# A helical minibinder against a MerR family regulator

The starting design is a 64-residue minibinder, two helices joined by a loop, set against a MerR family transcriptional regulator from Pseudomonadota.

Target: MYIGELAKRSGASARAIRLYESLGLLGQVQRQGSYRVYRDESVALVQMIRQALALGLRLAELAPVLNGDGEPDWDRLAALLAQKRASLRQEIARLERLDQELICIEAEIRACTDLQQRSPACEPVRSRHQQKDASVLETP

Starting binder: MTEAERRLAEARRNLEIFLKAYRERARREGKPEGRVERSARNWAIFFMSLKEANIALEEEEAAR

Folding the sequences together gives this model.
Amino acid sequence: MYIGELAKRSGASARAIRLYESLGLLGQVQRQGSYRVYRDESVALVQMIRQALALGLRLAELAPVLNGDGEPDWDRLAALLAQKRASLRQEIARLERLDQELICIEAEIRACTDLQQRSPACEPVRSRHQQKDASVLETP
Amino acid sequence: MTEAERRLAEARRNLEIFLKAYRERARREGKPEGRVERSARNWAIFFMSLKEANIALEEEEAAR
């Protein structure tokens, strides 16, 4: 198939397909005169590359693992995926800590507001939020 | 058939075309059959797992 049909079937732009080809990600591409002729199996390759990019993998990281006419480096690919997963888990943990800090600040403000109705001084009780974190955020 | 099921079925058809071509090329290059089948399995896992993950994330975003 020519590049126009490959773009339509894979959902990638013609520019993206040429970039993937130039990086060796599509294997050997045949020519008919001056036109590139892509095989039917290229649809899956282009789709896979697009899907990997959509999940946060970078083309520069994929190219050395998938590049060339040879077999992918499956061990290096697994290591790349593990590294991306570790980075995602760290960001999730950071966001969970932020949410927990806001929950605790909100609770301290509410407690201070109640005490202010009965007493003129109110001090935050920040040290208790760890117990609430264990019981309140245990989901899904 | 849901849209997600239709997309997965199309993806599997494209994967089957790719695996057929991969096996033919790998055998022509003289790769041992055990290596060919292990790599074909890894291709299938990688491709379908990525597709399933993207469909799930798109459905989650659309439900917002």

All structures and binding changes here are computed predictions, not experimental observations.

The binder's first helix lies along the target helix bearing D40, E41 and A44. Its second helix sets W43, F46 and F47 around the target's M48, then runs on toward the target's Q51 and L55. Binder K31 and R35 form salt bridges with E71, in a target loop. Each variant is built on the best design so far, the incumbent, and compared with it.

## The hydrophobic patch and its edges

Q: Would the F46->V variant be predicted to bind less well than the incumbent?

A: No, about as well, so the starting design stays. On the second helix, F46 touches the target's M48, W74 and L77. Valine loses W74 but keeps the others, which appears sufficient.

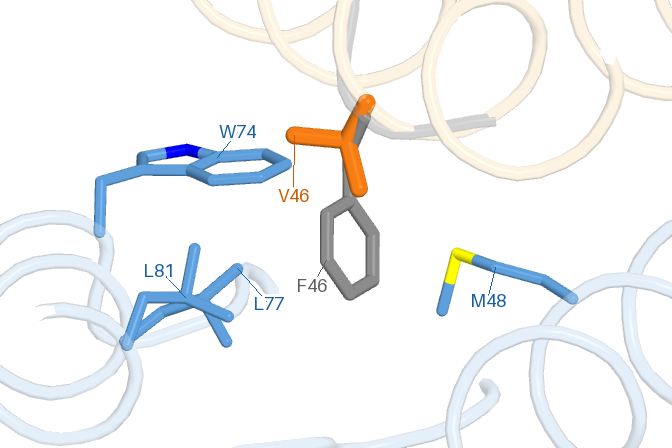
F46->V near target M48, W74 and L77, with the old side chain gray, the new one orange and target residues blue. In every panel, a dashed line is a polar contact in that particular model; the text goes by what most predictions agree on, which may be fewer bonds.

Q: How does W43->F compare with the incumbent in predicted affinity?

A: It outperforms it and becomes the incumbent. The smaller ring keeps the target's L45, M48 and W74 while releasing P72, and binder R25 gains a salt bridge to target E41. Phenylalanine may let the helices settle more comfortably.

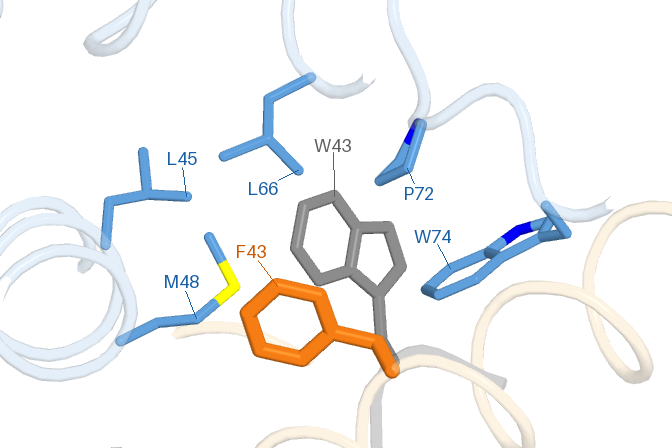
W43->F among target L45, M48, P72 and W74.

Q: True or false: R25->K is predicted to bind less tightly.

A: False; binding is roughly equal, and R25 stays. This first-helix arginine pairs with target E41 but also sits near the positive R39. Lysine makes no lasting contact, so perhaps attraction and repulsion disappear together.

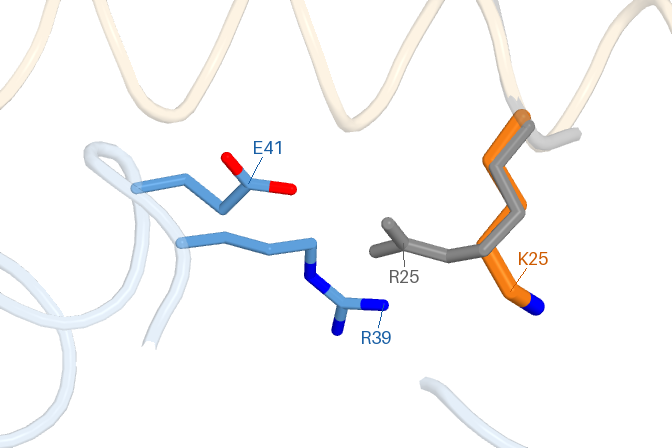
R25->K near target R39 and E41.

Q: Does F18->M/F46->M reduce predicted affinity?

A: Yes, sharply, and the pair is dropped. On the first helix, M18 still touches the target's E41, A44 and L45, while M46 loses L77. Binder L50 and N54 also lose some packing. Flexible chains may fill the space less well than rings, but neither mutation can be blamed alone.

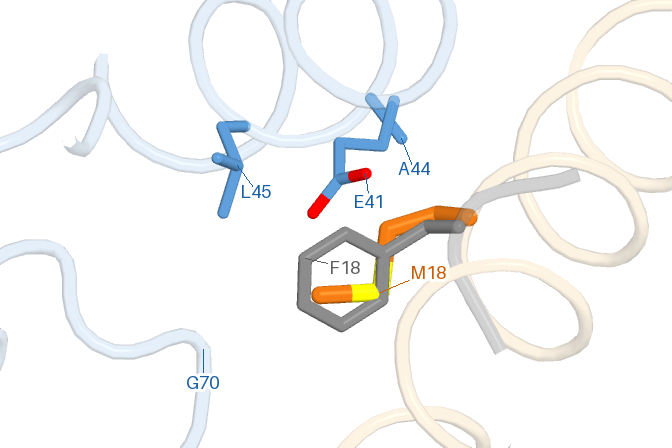
F18->M beside target E41, A44 and L45.

Q: Would A53->I be expected to bind less well?

A: No, about as well, and alanine stays. Either residue, late in the second helix, meets only the target's L55. Contacts shuffle elsewhere, with no evident return on the extra bulk.

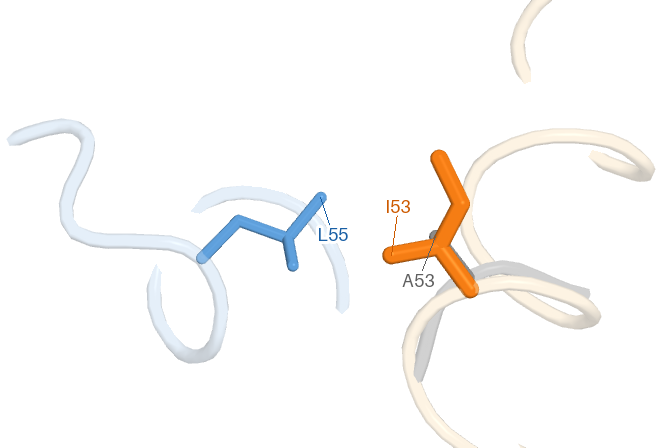
A53->I next to target L55.

## The target's acidic loop and the polar rim

Q: How does S39->N/N42->K compare in predicted affinity?

A: It comes out ahead, and both mutations carry forward. On the second helix, N39 keeps serine's contacts with target E71 and W74 and adds a hydrogen bond to the G70 backbone. K42 rests on W74 as asparagine did. Binder F18, Y22 and K31 also gain packing on the loop. A longer polar reach and added positive charge could both suit this acidic region.

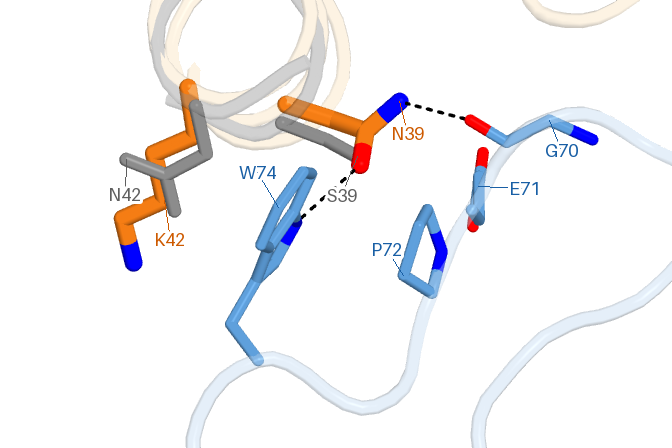
S39->N/N42->K around target G70, E71 and W74.

Q: True or false: R25->I is predicted to bind less tightly.

A: True, and it is set aside. Arginine links the target's E41 and D69 backbone, whereas isoleucine only grazes G27 and the binder shifts position. Since lysine was tolerated, length or positive charge may matter more than a particular bond.

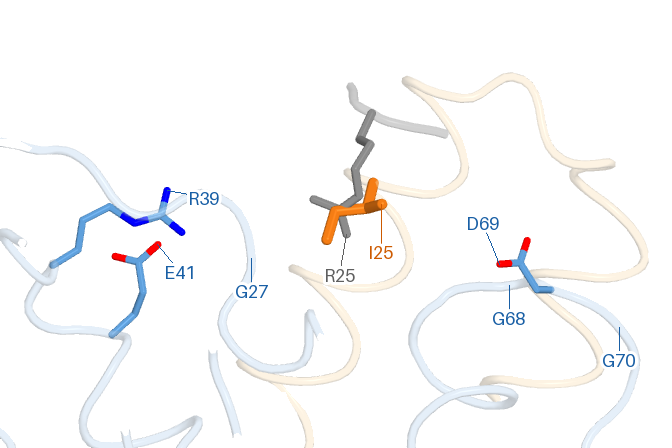
R25->I with target G27, R39, E41 and D69.

Q: Does K51->F/I55->V reduce predicted affinity?

A: No, it seems steady, and neither is adopted here. On the second helix, K51 only brushes target Q51, while phenylalanine lies against Q47 and Q51. Binder N54 loses its packing on Q51, possibly offsetting that. Neither residue at binder position 55 holds a contact.

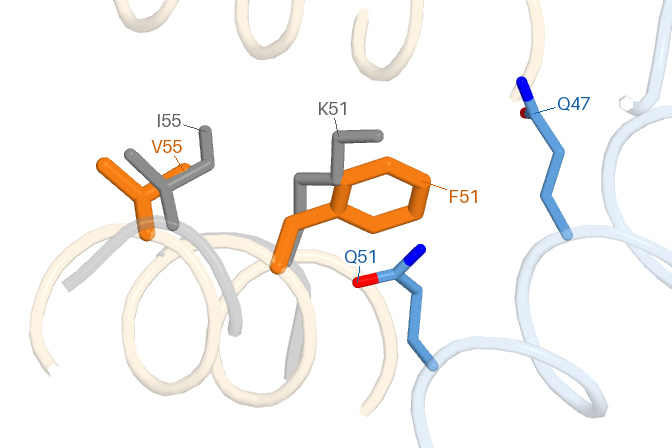
K51->F/I55->V, with target Q47 and Q51.

Q: Would Y22->N be predicted to bind less well?

A: No, about as well, so tyrosine stays. From the first helix, Y22 leans on target E71 and hydrogen-bonds to it. Asparagine bonds to the D69 backbone instead, apparently a fair exchange.

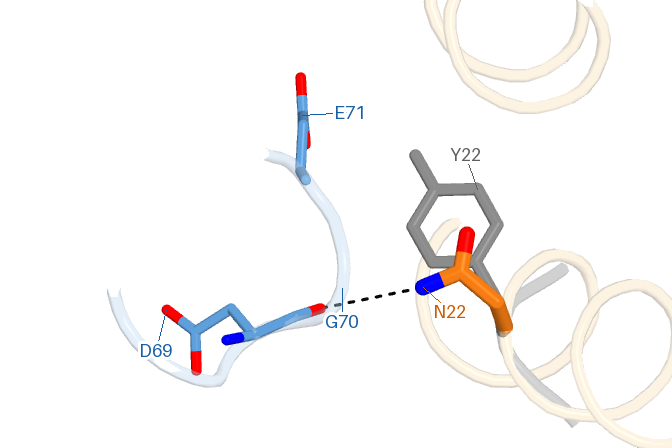
Y22->N beside target D69, G70 and E71.

Q: How does N14->S compare in predicted affinity?

A: It matches the incumbent closely without replacing it. Serine keeps this first-helix position's hydrogen bond to target Q47 but loses V43, suggesting that this packing adds little.

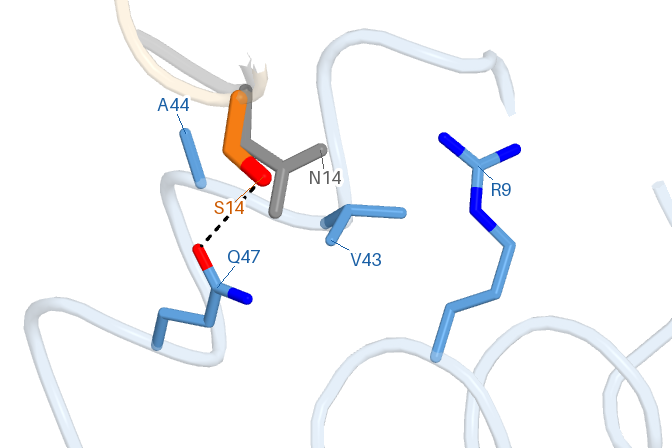
N14->S near target V43 and Q47.

## Around the target's W74

Q: True or false: F43->T is predicted to bind less tightly.

A: False; binding is roughly equal, and F43 stays. The ring touches the target's L45, M48, G70, P72 and W74, while threonine keeps only W74. The contacts do not explain why this costs so little.

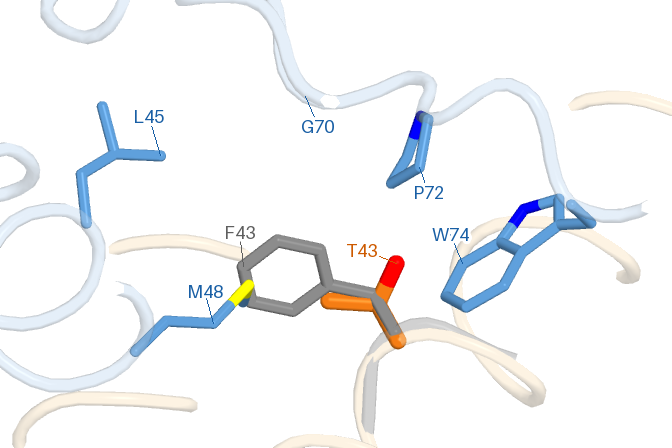
F43->T among target L45, M48, P72 and W74.

Q: Does L15->E/N39->S reduce predicted affinity?

A: Yes, greatly, and both are discarded. Serine gives up the backbone bond to target G70, though it bonds to E71 and W74, and binder K31 loses its salt bridge to E71. Position 15, on the first helix, only skims target A44 either way. Glutamate may be unwelcome near an acidic surface, but the two effects cannot be separated.

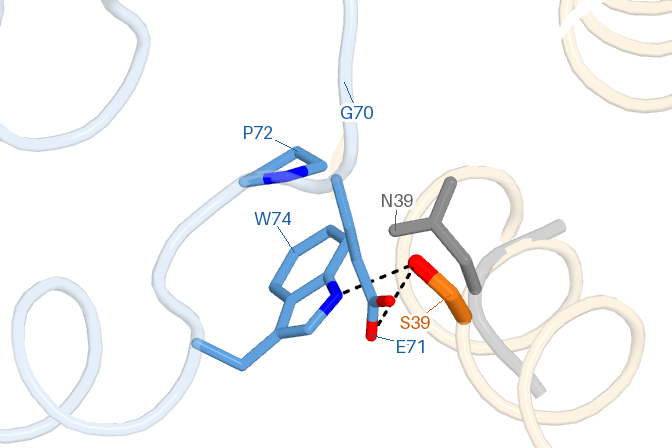
N39->S beside target G70, E71 and W74.

Q: Would N39->H be expected to bind less well?

A: No, about as well, and N39 remains. Histidine also lacks the bond to target G70, but keeps the one to W74 and packs against E71 and W74. The G70 bond therefore looks replaceable.

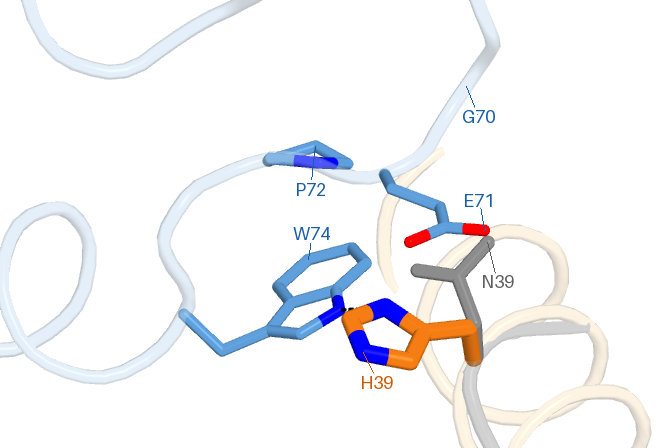
N39->H beside target G70, E71 and W74.

## Along the target helix from D40 to Q51

Q: How does A21->V compare in predicted affinity?

A: It falls short, so alanine stays. Both touch target E41 from the first helix, but with valine, binder R25 loses its salt bridge to that glutamate. The branched side chain may crowd a close approach.

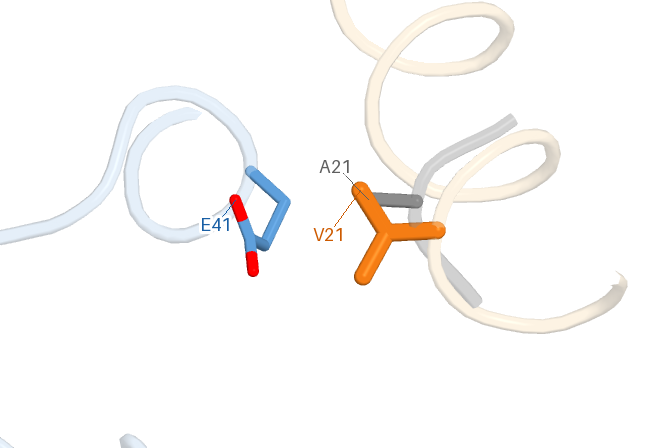
A21->V against target E41.

Q: True or false: I17->V is predicted to bind less tightly.

A: False; binding is roughly equal, and the incumbent stands. On the first helix, isoleucine touches target D40, and valine touches D40 and E41. The extra carbon seems dispensable.

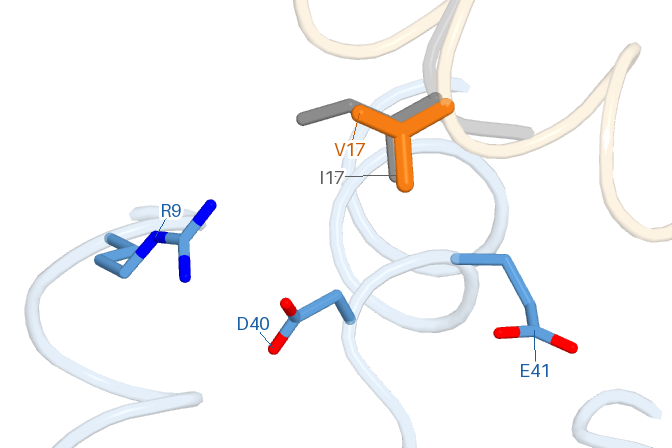
I17->V near target D40 and E41.

Q: Does I45->V/K51->F reduce predicted affinity?

A: No, it seems to increase, making this the incumbent. F51 again turns a glancing contact into packing on the target's Q47 and Q51, whose flat amides can suit a ring. Binder N14 also gains packing on Q47. Position 45, on the second helix, holds no target contact before or after. Yet K51->F brought no gain alongside I55->V, so the credit belongs to the pair.

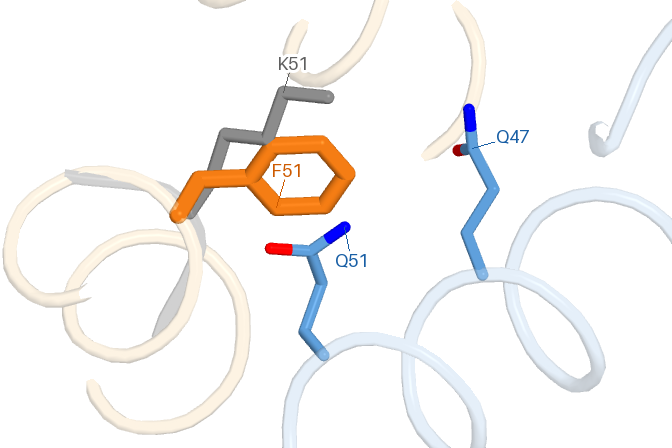
K51->F with target Q47 and Q51.

## The aromatic contacts and their neighbours

Q: Would R25->T/F47->L be predicted to bind less well?

A: Yes, far less well, and neither is kept. Threonine abandons the target's E41 and D69 and barely reaches G68. On the second helix, leucine keeps target M48 but loses A44 and Q47. The binder shifts, as with R25->I, though either loss could contribute.

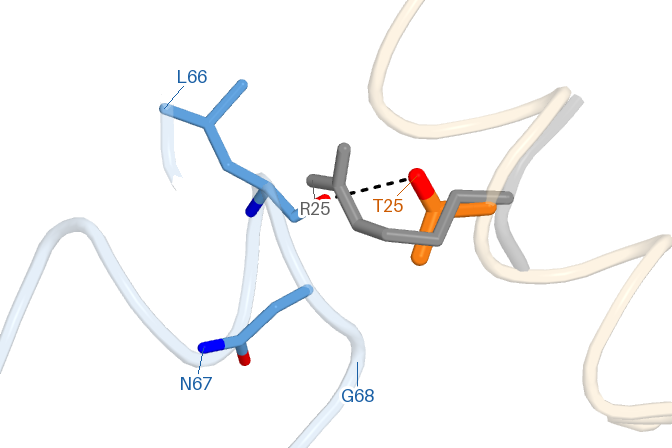
R25->T near target L66, N67 and G68, with the old binder laid onto the new pose.

Q: How does F43->I compare in predicted affinity?

A: It falls far short, so F43 stays. Isoleucine retains only target W74, and binder F18 moves off E41 and A44 toward M48. Threonine lost the same direct contacts harmlessly in an earlier incumbent, so the wider rearrangement may be the cause.

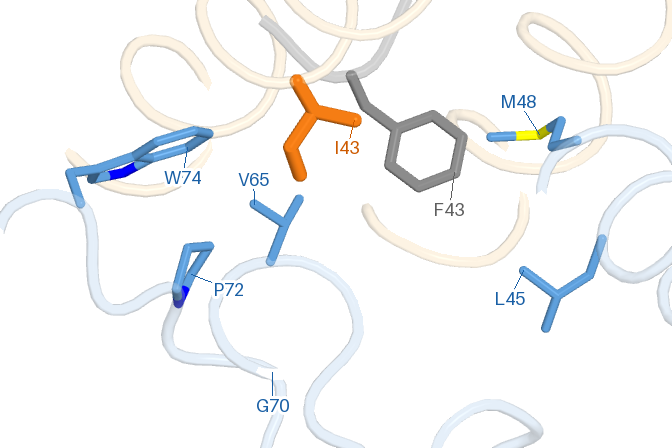
F43->I among target L45, M48, P72 and W74.

Q: True or false: F18->L/F51->V is predicted to bind less tightly.

A: True, and the incumbent holds. L18 keeps the target's A44 and L45 but loses E41 and G70. V51 keeps Q51 but loses Q47, and binder Y22 lets go of E71. Both replacements cover less surface, a plausible cost that cannot be divided between them.

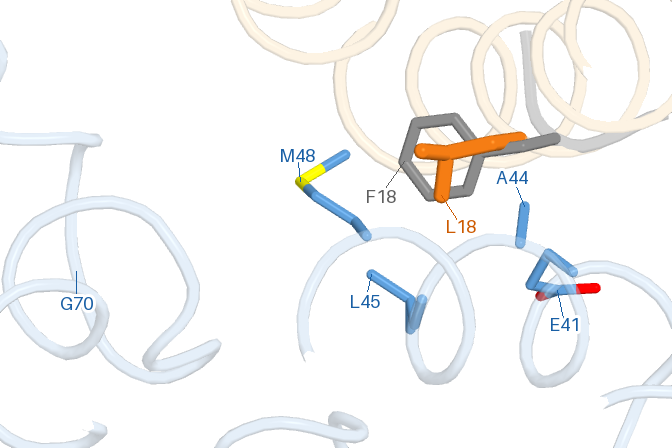
F18->L near target E41, A44, L45 and G70.

## What this target wants

The best design carries S39->N/N42->K/W43->F/I45->V/K51->F. It is predicted to bind far better than the start, with a confidently modelled interface.

Final binder: MTEAERRLAEARRNLEIFLKAYRERARREGKPEGRVERNARKFAVFFMSLFEANIALEEEEAAR

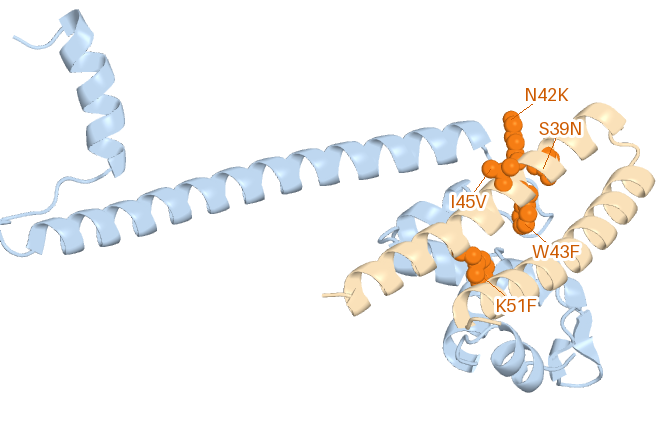
The final complex, with the target pale blue, the binder pale orange and side chains that differ from the start as orange spheres.

The predictions favor a hydrophobic centre, with binder F18, F43, F46 and F47 covering the target's A44, L45, M48 and W74. Position 43 prefers phenylalanine to tryptophan and tolerates threonine, while 46 accepts valine. Rings look prudent at 18, 47 and 51, though the evidence comes from paired mutations.

Toward the target's acidic loop and E41, they favor polar and positive binder residues: asparagine or histidine at 39, arginine or lysine at 25, and the K31, R35 and K42 of the best design. Position 21 does better with alanine, while 14, 17, 22 and 53 allow some latitude.

They argue against isoleucine at binder position 25 or 43, valine at 21, and combining glutamate at 15 with serine at 39.